# Mutating a nanobody against ComFB

The target was competence protein ComFB from Tumebacillus.

Target sequence: MKVINLMEQIVEDVLVEHWNNLRLPCDCEICKNDVLALALNALPTRYVSNDKGRMIVQARMMNEQYQADVLRELSRAACVVAVKPSHTSENS

Starting nanobody, numbered sequentially rather than by an antibody scheme: QVQLVESGGGMVQPGGSLRLSCAASGFTFDDYIDSWVRRAPGKGPEWVSYIFDDDGDTIYADSVKGRFTISRDNAKNTLYLQMNSLKPEDTALYYCARRVIDGYNLSNYWGQGTQVTVSS

Computed backbone of the complex, before any changes:
């Protein structure tokens, strides 16, 4: 299958870039995956099947409002995970 | 110059109530998330509650849900935490925090904290 949801990579890249500013108490992969999943489920999908579609979506995602929307949903997801982590690790 | 100033802490007996305030000043952005964070002696930070600027939605830690209420008065630029049915384990230094979303950037700001002590 050559159809992909570009939001998966775009949101993951933004998450990695801003992780330290999201101020979660734990930096384990479980918490990161939980934040990513919550944010992806709250954002529109952007399925593409070719390079032209990829370029169009990437250009739209450079818009400041869309970037702010991604950061807001990542922040909301981080807030949820910070108060209700899937595990009780303090720094592991 | 941005500033967050907490007030309203103090000593109270178990079962009592307190209302914390956090006055915000100098912020020029209107896209932010406000929260209360507490740090008990010898422990790391615990995020207690969040309130979102856009829809006023709130999130609570399970340890305080049903007892604490976060709110904001936009006219006074002030964040509140109403704490009811206080327990000794609520003893902590309480900080307010503001996360600002500025286009492509996140910034976090903190107050200096207000002490809450719950003891018989």
């Amino acid at each position: 299958m050559k159809v992909i949801n570009l939001m998966e990579q775009i949101v993951e890249d933004v998450l990695v870039e801003h992780w330290n500013n999201l101020r979660l108490p734990c930096d384990c992969e479980i918490c990161k995956n939980d934040v990513l999943a919550l944010a992806l489920n709250a954002l529109p999908t952007r399925y593409v099947s070719n390079d032209k579609g990829r370029m169009i979506v990437q250009a739209r995602m450079m818009n400041e409002q869309y970037q702010a929307d991604v950061l807001r949903e990542l922040s909301r997801a981080a807030c949820v995970v910070a108060v209700k982590p899937s595990h009780t690790s303090e720094n592991s | 110059q941005v500033q967050l100033v907490e007030s309203g802490g103090g000593m109270v007996q178990p079962g009592g109530s307190l209302r914390l305030s956090c006055a915000a000043s100098g912020f020029t952005f209107d896209d932010y998330i406000d929260s209360w964070v507490r740090r008990a002696p010898g422990k790391g930070p615990e995020w207690v509650s969040y309130i979102f600027d856009d829809d006023g939605d709130t999130i609570y830690a399970d340890s305080v849900k049903g007892r604490f209420t976060i709110s904001r008065d936009n006219a006074k630029n002030t964040l509140y935490l109403q704490m009811n049915s206080l327990k000794p384990e609520d003893t902590a230094l309480y900080y307010c925090a503001r996360r600002v979303i500025d286009g492509y950037n996140l910034s976090n700001y903190w107050g200096q904290g207000t002490q809450v002590t719950v003891s018989s």

All structures and effects on binding described here were computed, not measured.

## Round 1

Tyr50Phe and Asp55Asn, both in CDR2, together improved predicted binding. Phe50 lay against the target's Cys79 and Val83 as tyrosine had, and shedding the hydroxyl may have suited that nonpolar patch. Asp55 had formed a salt bridge with target Arg76, which the neutral Asn55 only grazed. Neither mutation was tested alone, and the pair became the incumbent, the design to beat.

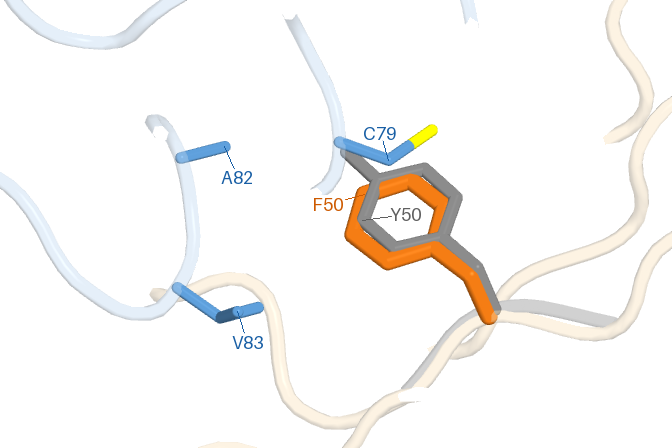
Tyr50Phe beside target Cys79, Ala82 and Val83, with the old side chain in gray, the new one in orange and target residues in blue. The close-ups each come from a single predicted structure, whose polar contacts are dashed; a bond that most other predictions lack is treated as absent in the text.

## Round 2

Phe50Ile in CDR2 was predicted to be strongly deleterious and was dropped. Isoleucine still reached target Cys79 and Val83, but nearby contacts shifted: binder Trp47 lost target Ala82, and binder Ile59 traded target Cys79 for Val83. A flat ring probably filled this space better than a smaller, branched side chain.

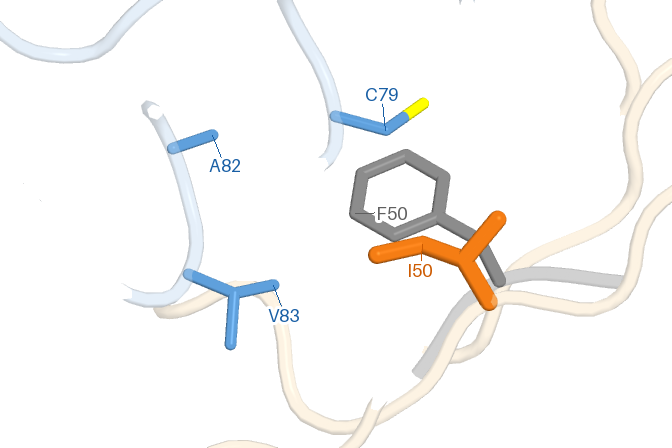
Phe50Ile with target Cys79, Ala82 and Val83.

## Round 3

Tyr104Asn in CDR3 left predicted binding essentially unchanged, so tyrosine stayed. It had rested on target Glu64 and Gln67 and hydrogen-bonded to the Met62 backbone. Asparagine gave up those contacts but kept the backbone hydrogen bond to target His18 and bonded to it through the side chain too, which may have offset the loss.

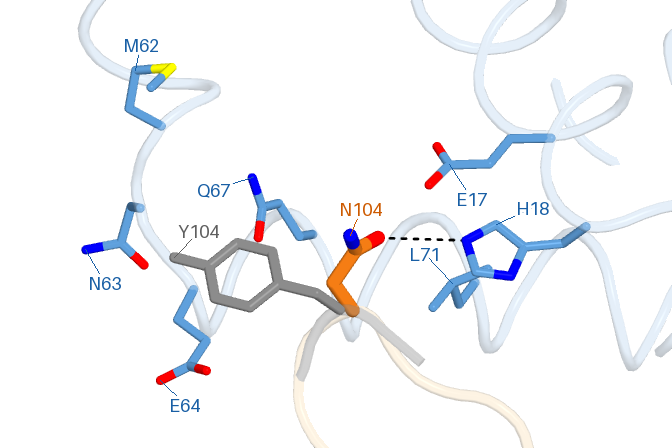
Tyr104Asn among target His18, Met62, Glu64 and Gln67.

## Round 4

With Phe52Leu in CDR2 and Asn108Arg in CDR3, the modelled interface deteriorated sharply. In the incumbent, Phe52 lay against target Arg76 and Cys79, while Asn108 hydrogen-bonded to the backbone of target Asn21. The variant could not be placed reliably and was discarded. Either losing the ring or replacing a compact amide with a long, charged side chain could have been responsible.

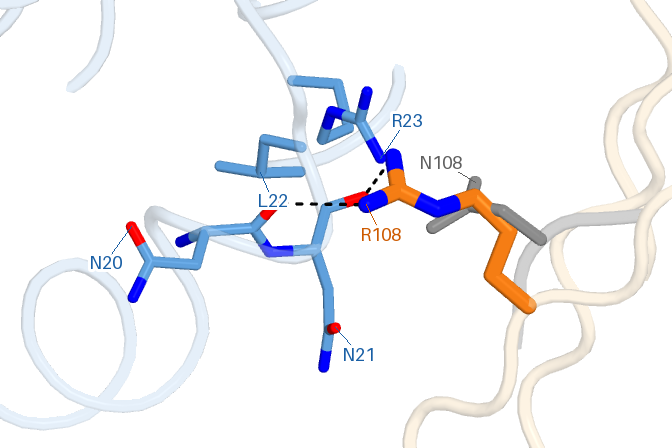
Asn108Arg near target Asn21, Leu22 and Arg23.

## Round 5

Asp57Tyr in CDR2 and Arg99Met in CDR3 were expected to make a much weaker binder, and the incumbent stood. Asp57 had paired with target Arg76, and Arg99 had both touched target Leu22 and hydrogen-bonded to its backbone. Tyrosine cannot form that salt bridge, nor can the methionine side chain donate that hydrogen bond. With no dependable model of the complex, these remained only plausible causes.

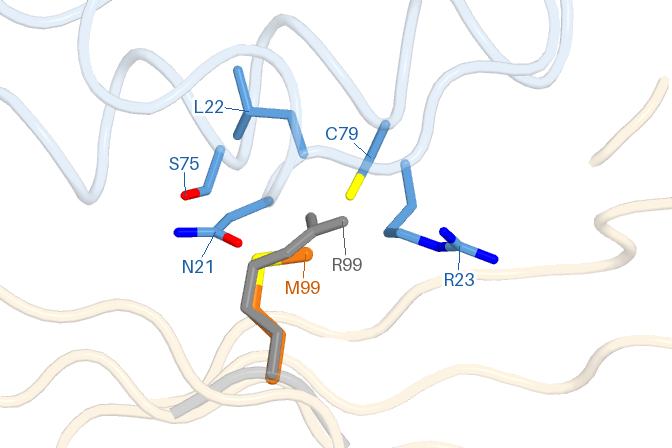
Arg99Met with target Leu22, Ser75 and Cys79.

## Round 6

The CDR2 pair Phe52Trp and Asp54Thr reduced predicted binding and was not kept. Tryptophan preserved the ring's contacts with target Arg76 and Cys79, and binder Trp47, Phe50 and Ile59 gained packing. Thr54, however, made no stable contact where aspartate had formed salt bridges with target Arg72 and Arg76. The lost charge may have outweighed the extra packing, although the larger ring could also have carried a cost.

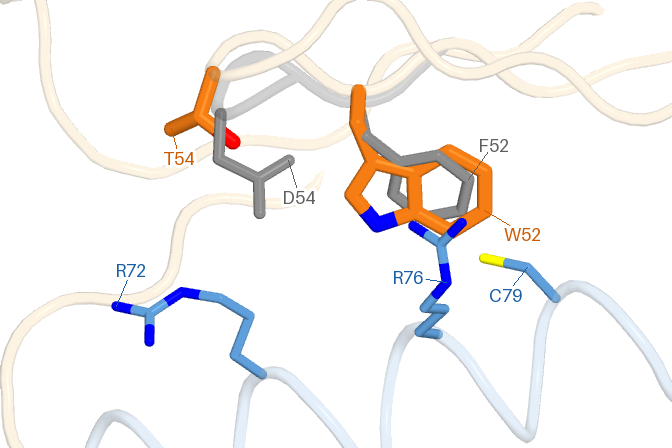
Phe52Trp and Asp54Thr beside target Arg72, Arg76 and Cys79.

## Round 7

Carrying Asn105Tyr and Leu106Ser in CDR3, the nanobody was predicted to bind more weakly than the incumbent. Position 105 only skimmed target His18 and Leu71 with either side chain. Leu106 had nestled among target His18, Asn21, Leu22 and Leu71, whereas serine scarcely reached His18 and Asn21. Lost nonpolar packing was therefore the likelier explanation.

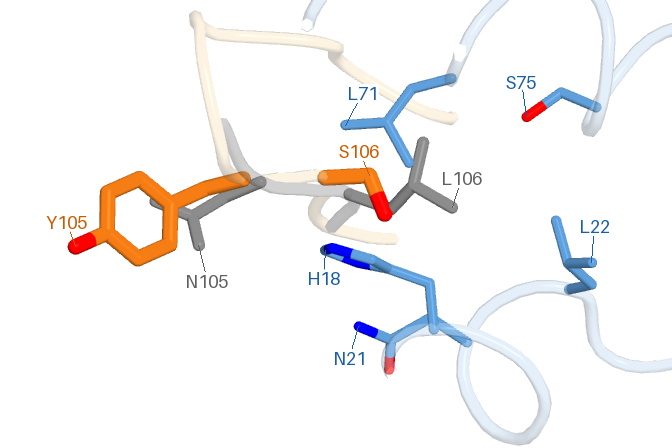
Asn105Tyr and Leu106Ser with target His18, Asn21, Leu22 and Leu71.

## Round 8

Ile101Gln in CDR3 was predicted to be beneficial and joined the incumbent. Isoleucine had leaned on target Ala68, Leu71 and Arg72. Glutamine retained the packing against Leu71 and Arg72 and hydrogen-bonded to the Ala68 backbone, suggesting that this site suited a carbon stem with a polar tip.

The surroundings also adjusted. Binder Phe50 and Ile59 gained contact with target Ala82 and Val83, respectively, and binder Arg99 exchanged packing on target Leu22 for a hydrogen bond to the Ser75 backbone. Binder Tyr104 let go of target Met62 and Glu64.

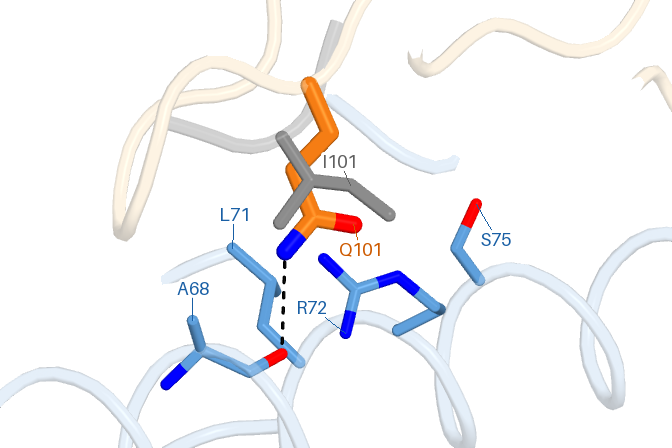
Ile101Gln beside target Ala68, Leu71 and Arg72.

## Round 9

Leu106Thr in CDR3 greatly reduced predicted binding, so leucine remained. It had fitted against target Asn21, Leu22 and Leu71, while the shorter, more polar threonine merely brushed Asn21 and Leu71. This single mutation supported the inference from round 7 that position 106 needed nonpolar reach.

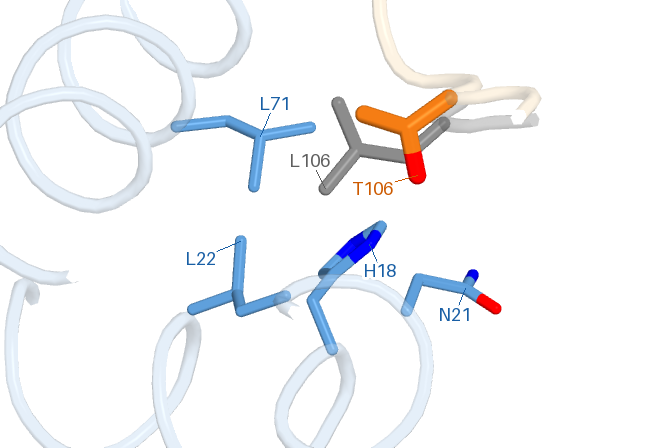
Leu106Thr with target Asn21, Leu22 and Leu71.

## Round 10

Asp31Ser in CDR1 was predicted to be roughly neutral and was not adopted. A salt bridge with target Arg72 gave way to a glancing contact. That bridge apparently contributed little, as can happen when water competes for surface charges.

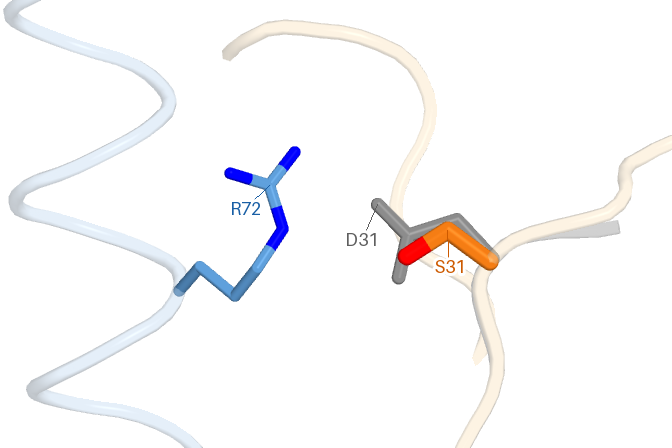
Asp31Ser next to target Arg72.

## Round 11

After Tyr104His in CDR3, the modelled interface deteriorated severely, and the incumbent was retained. Tyr104 by now lay against target Val14, Glu17, His18, Gln67 and Leu71 and hydrogen-bonded to Glu17. The variant had no trustworthy placement, but its smaller ring may have failed to span this site. Asparagine, smaller still, had been tolerated before Gln101 arrived, when tyrosine made different contacts, so the position's demands probably depended on its background.

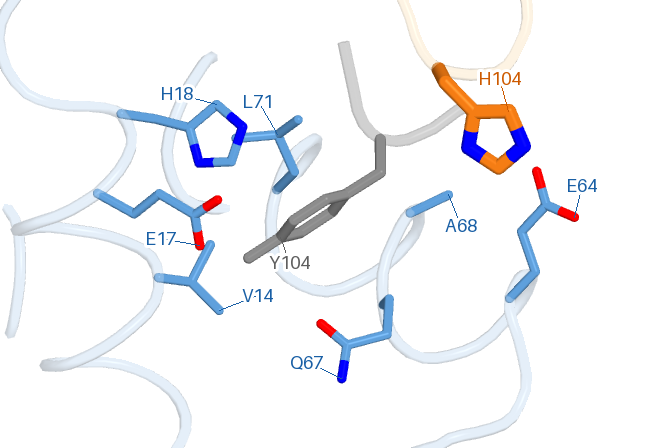
Tyr104His overlaid on the earlier design's pose, with target Val14, Glu17, His18, Gln67 and Leu71.

## Round 12

Asn55Asp in CDR2 and Gln101Ser in CDR3 were predicted to be highly deleterious together and were set aside. The first restored the starting residue at the edge of target Arg76. The second shortened the side chain that reached the target's Ala68 backbone, Leu71 and Arg72. Both undid mutations from earlier gains, and with no reliable geometry their effects could not be separated.

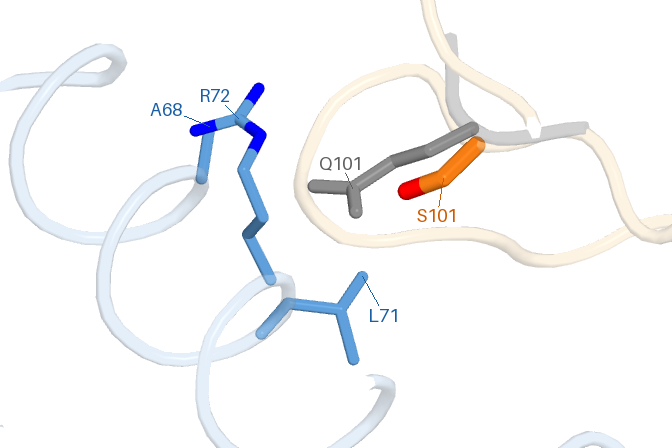
Gln101Ser superimposed on the earlier design's pose, beside target Ala68, Leu71 and Arg72.

## Round 13

The CDR3 mutations Gln101Met and Asn108Leu gave a design predicted to bind far more weakly than the incumbent. Gln101 had hydrogen-bonded to the target backbone at Ala68, and Asn108 had done so at Asn21 while touching Arg23. Nonpolar side chains of similar size cannot supply those bonds. That may explain the result, though the variant's own contacts were too uncertain to read.

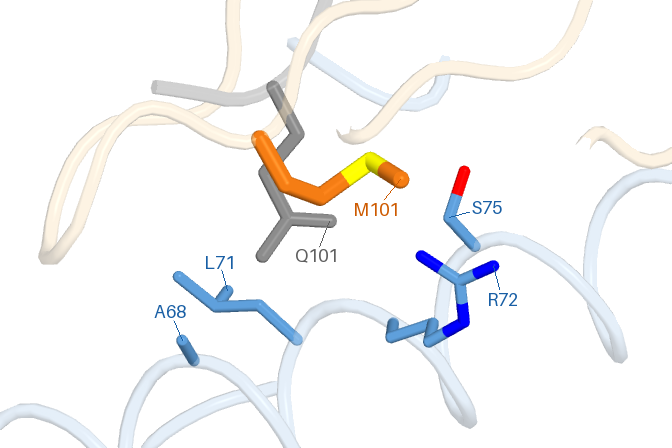
Gln101Met with target Ala68, Leu71 and Arg72.

## Round 14

Arg99Ser and Gln101Lys, both in CDR3, cut predicted binding steeply and were rejected. Arg99 had hydrogen-bonded to the target's Leu22 backbone and to both backbone and side chain of Ser75. No convincing complex emerged, but serine was probably too short to link those residues. Lysine would also have replaced the amide bonded to target Ala68 with a positive charge near target Arg72.

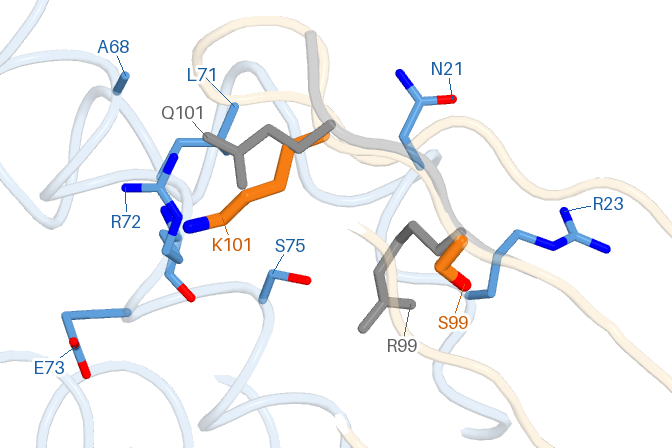
Arg99Ser and Gln101Lys laid onto the earlier design's pose, with target Ala68, Arg72 and Ser75.

## Round 15

Phe50Glu in CDR2 was expected to yield a far weaker binder, and phenylalanine stayed. Its ring had covered target Cys79, Ala82 and Val83, whereas the variant found no well-defined binding position. Burying a carboxylate on this nonpolar patch would probably be costly, and glutamate, like isoleucine, lacked the ring.

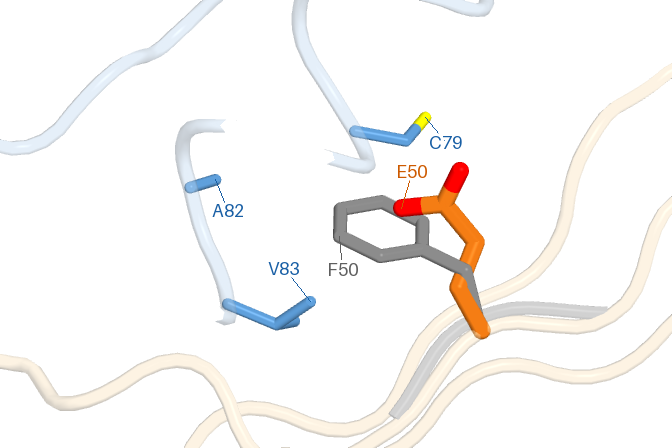
Phe50Glu overlaid on the earlier design's pose, near target Cys79, Ala82 and Val83.

## Round 16

With Tyr104Lys and Leu106Met in CDR3, predicted binding was reduced, leaving the incumbent in place. Methionine maintained leucine's contacts with target Asn21, Leu22 and Leu71. Lysine kept only target Gln67 from tyrosine's broad footprint and lost the hydrogen bond to Glu17. The contacts pointed toward position 104, without showing that Met106 was harmless.

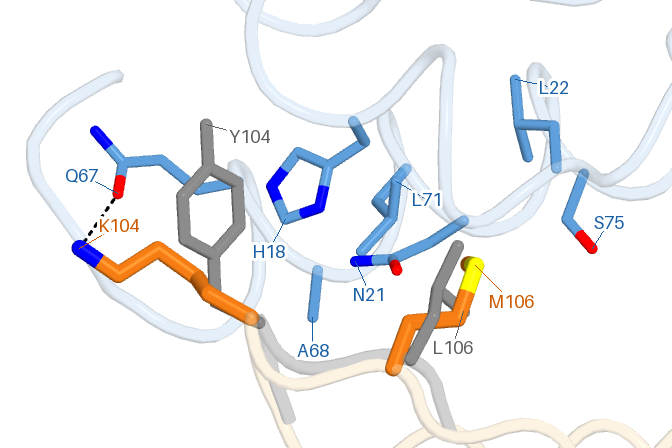
Tyr104Lys and Leu106Met among target His18, Asn21, Leu22, Gln67 and Leu71.

## Round 17

With Asp53Ser and Ile59Leu in CDR2, the nanobody was predicted to bind more tightly and became the incumbent. Asp53 no longer held its initial salt bridge to target Arg72, and serine made no lasting contact either. Leu59 kept target Cys79 and Val80 but released Val83, while binder Asp57 regained its salt bridge with target Arg76. Removing an idle charge or reshaping position 59 may have helped the loop settle, but neither was tested alone.

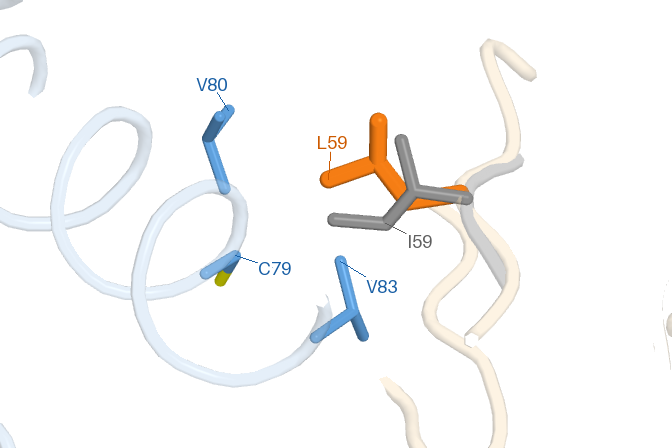
Ile59Leu beside target Cys79, Val80 and Val83.

## The final design

The best design combined Tyr50Phe, Asp53Ser, Asp55Asn, Ile59Leu and Ile101Gln. It was expected to be a far stronger binder than the start, although its interface was modelled with only moderate confidence.

Final sequence: QVQLVESGGGMVQPGGSLRLSCAASGFTFDDYIDSWVRRAPGKGPEWVSFIFSDNGDTLYADSVKGRFTISRDNAKNTLYLQMNSLKPEDTALYYCARRVQDGYNLSNYWGQGTQVTVSS

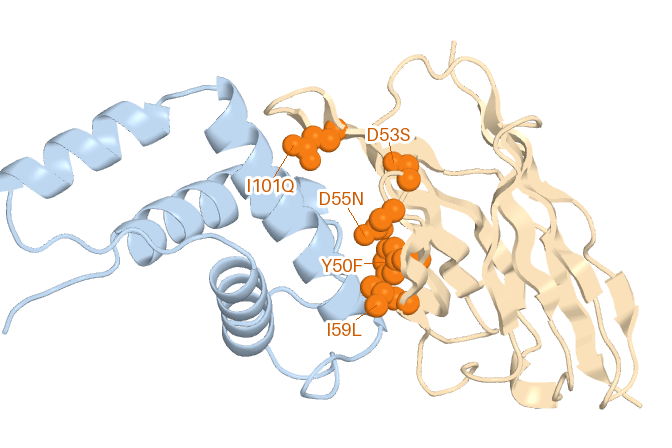
The final complex, with the target in pale blue, the binder in pale orange and side chains that differ from the start as orange spheres.

## What ComFB wants from a binder

The predictions favored nonpolar cover for the target's helical patch of Cys79, Val80, Ala82 and Val83, supplied by binder Phe50, Phe52 and Leu59. The case for a ring was clearest at position 50. Next to that patch, they favored keeping binder Asp54 and Asp57 against target Arg76, though both were changed only in pairs. The binder's acids at 31 and 53 appeared dispensable.

In CDR3, the models favored polar side chains able to reach the target backbone: Arg99, Gln101 and Asn108, of which only Gln101 was tested alone. They also favored leucine at 106 against target Asn21 and Leu71 and, once Gln101 was present, tyrosine at 104.

They argued against replacing the ring at 50 with a branched or acidic side chain, putting a short polar residue at 106, or placing histidine at 104. Paired mutations that removed the hydrogen-bonding groups of Arg99, Gln101 or Asn108 were consistently predicted to be deleterious.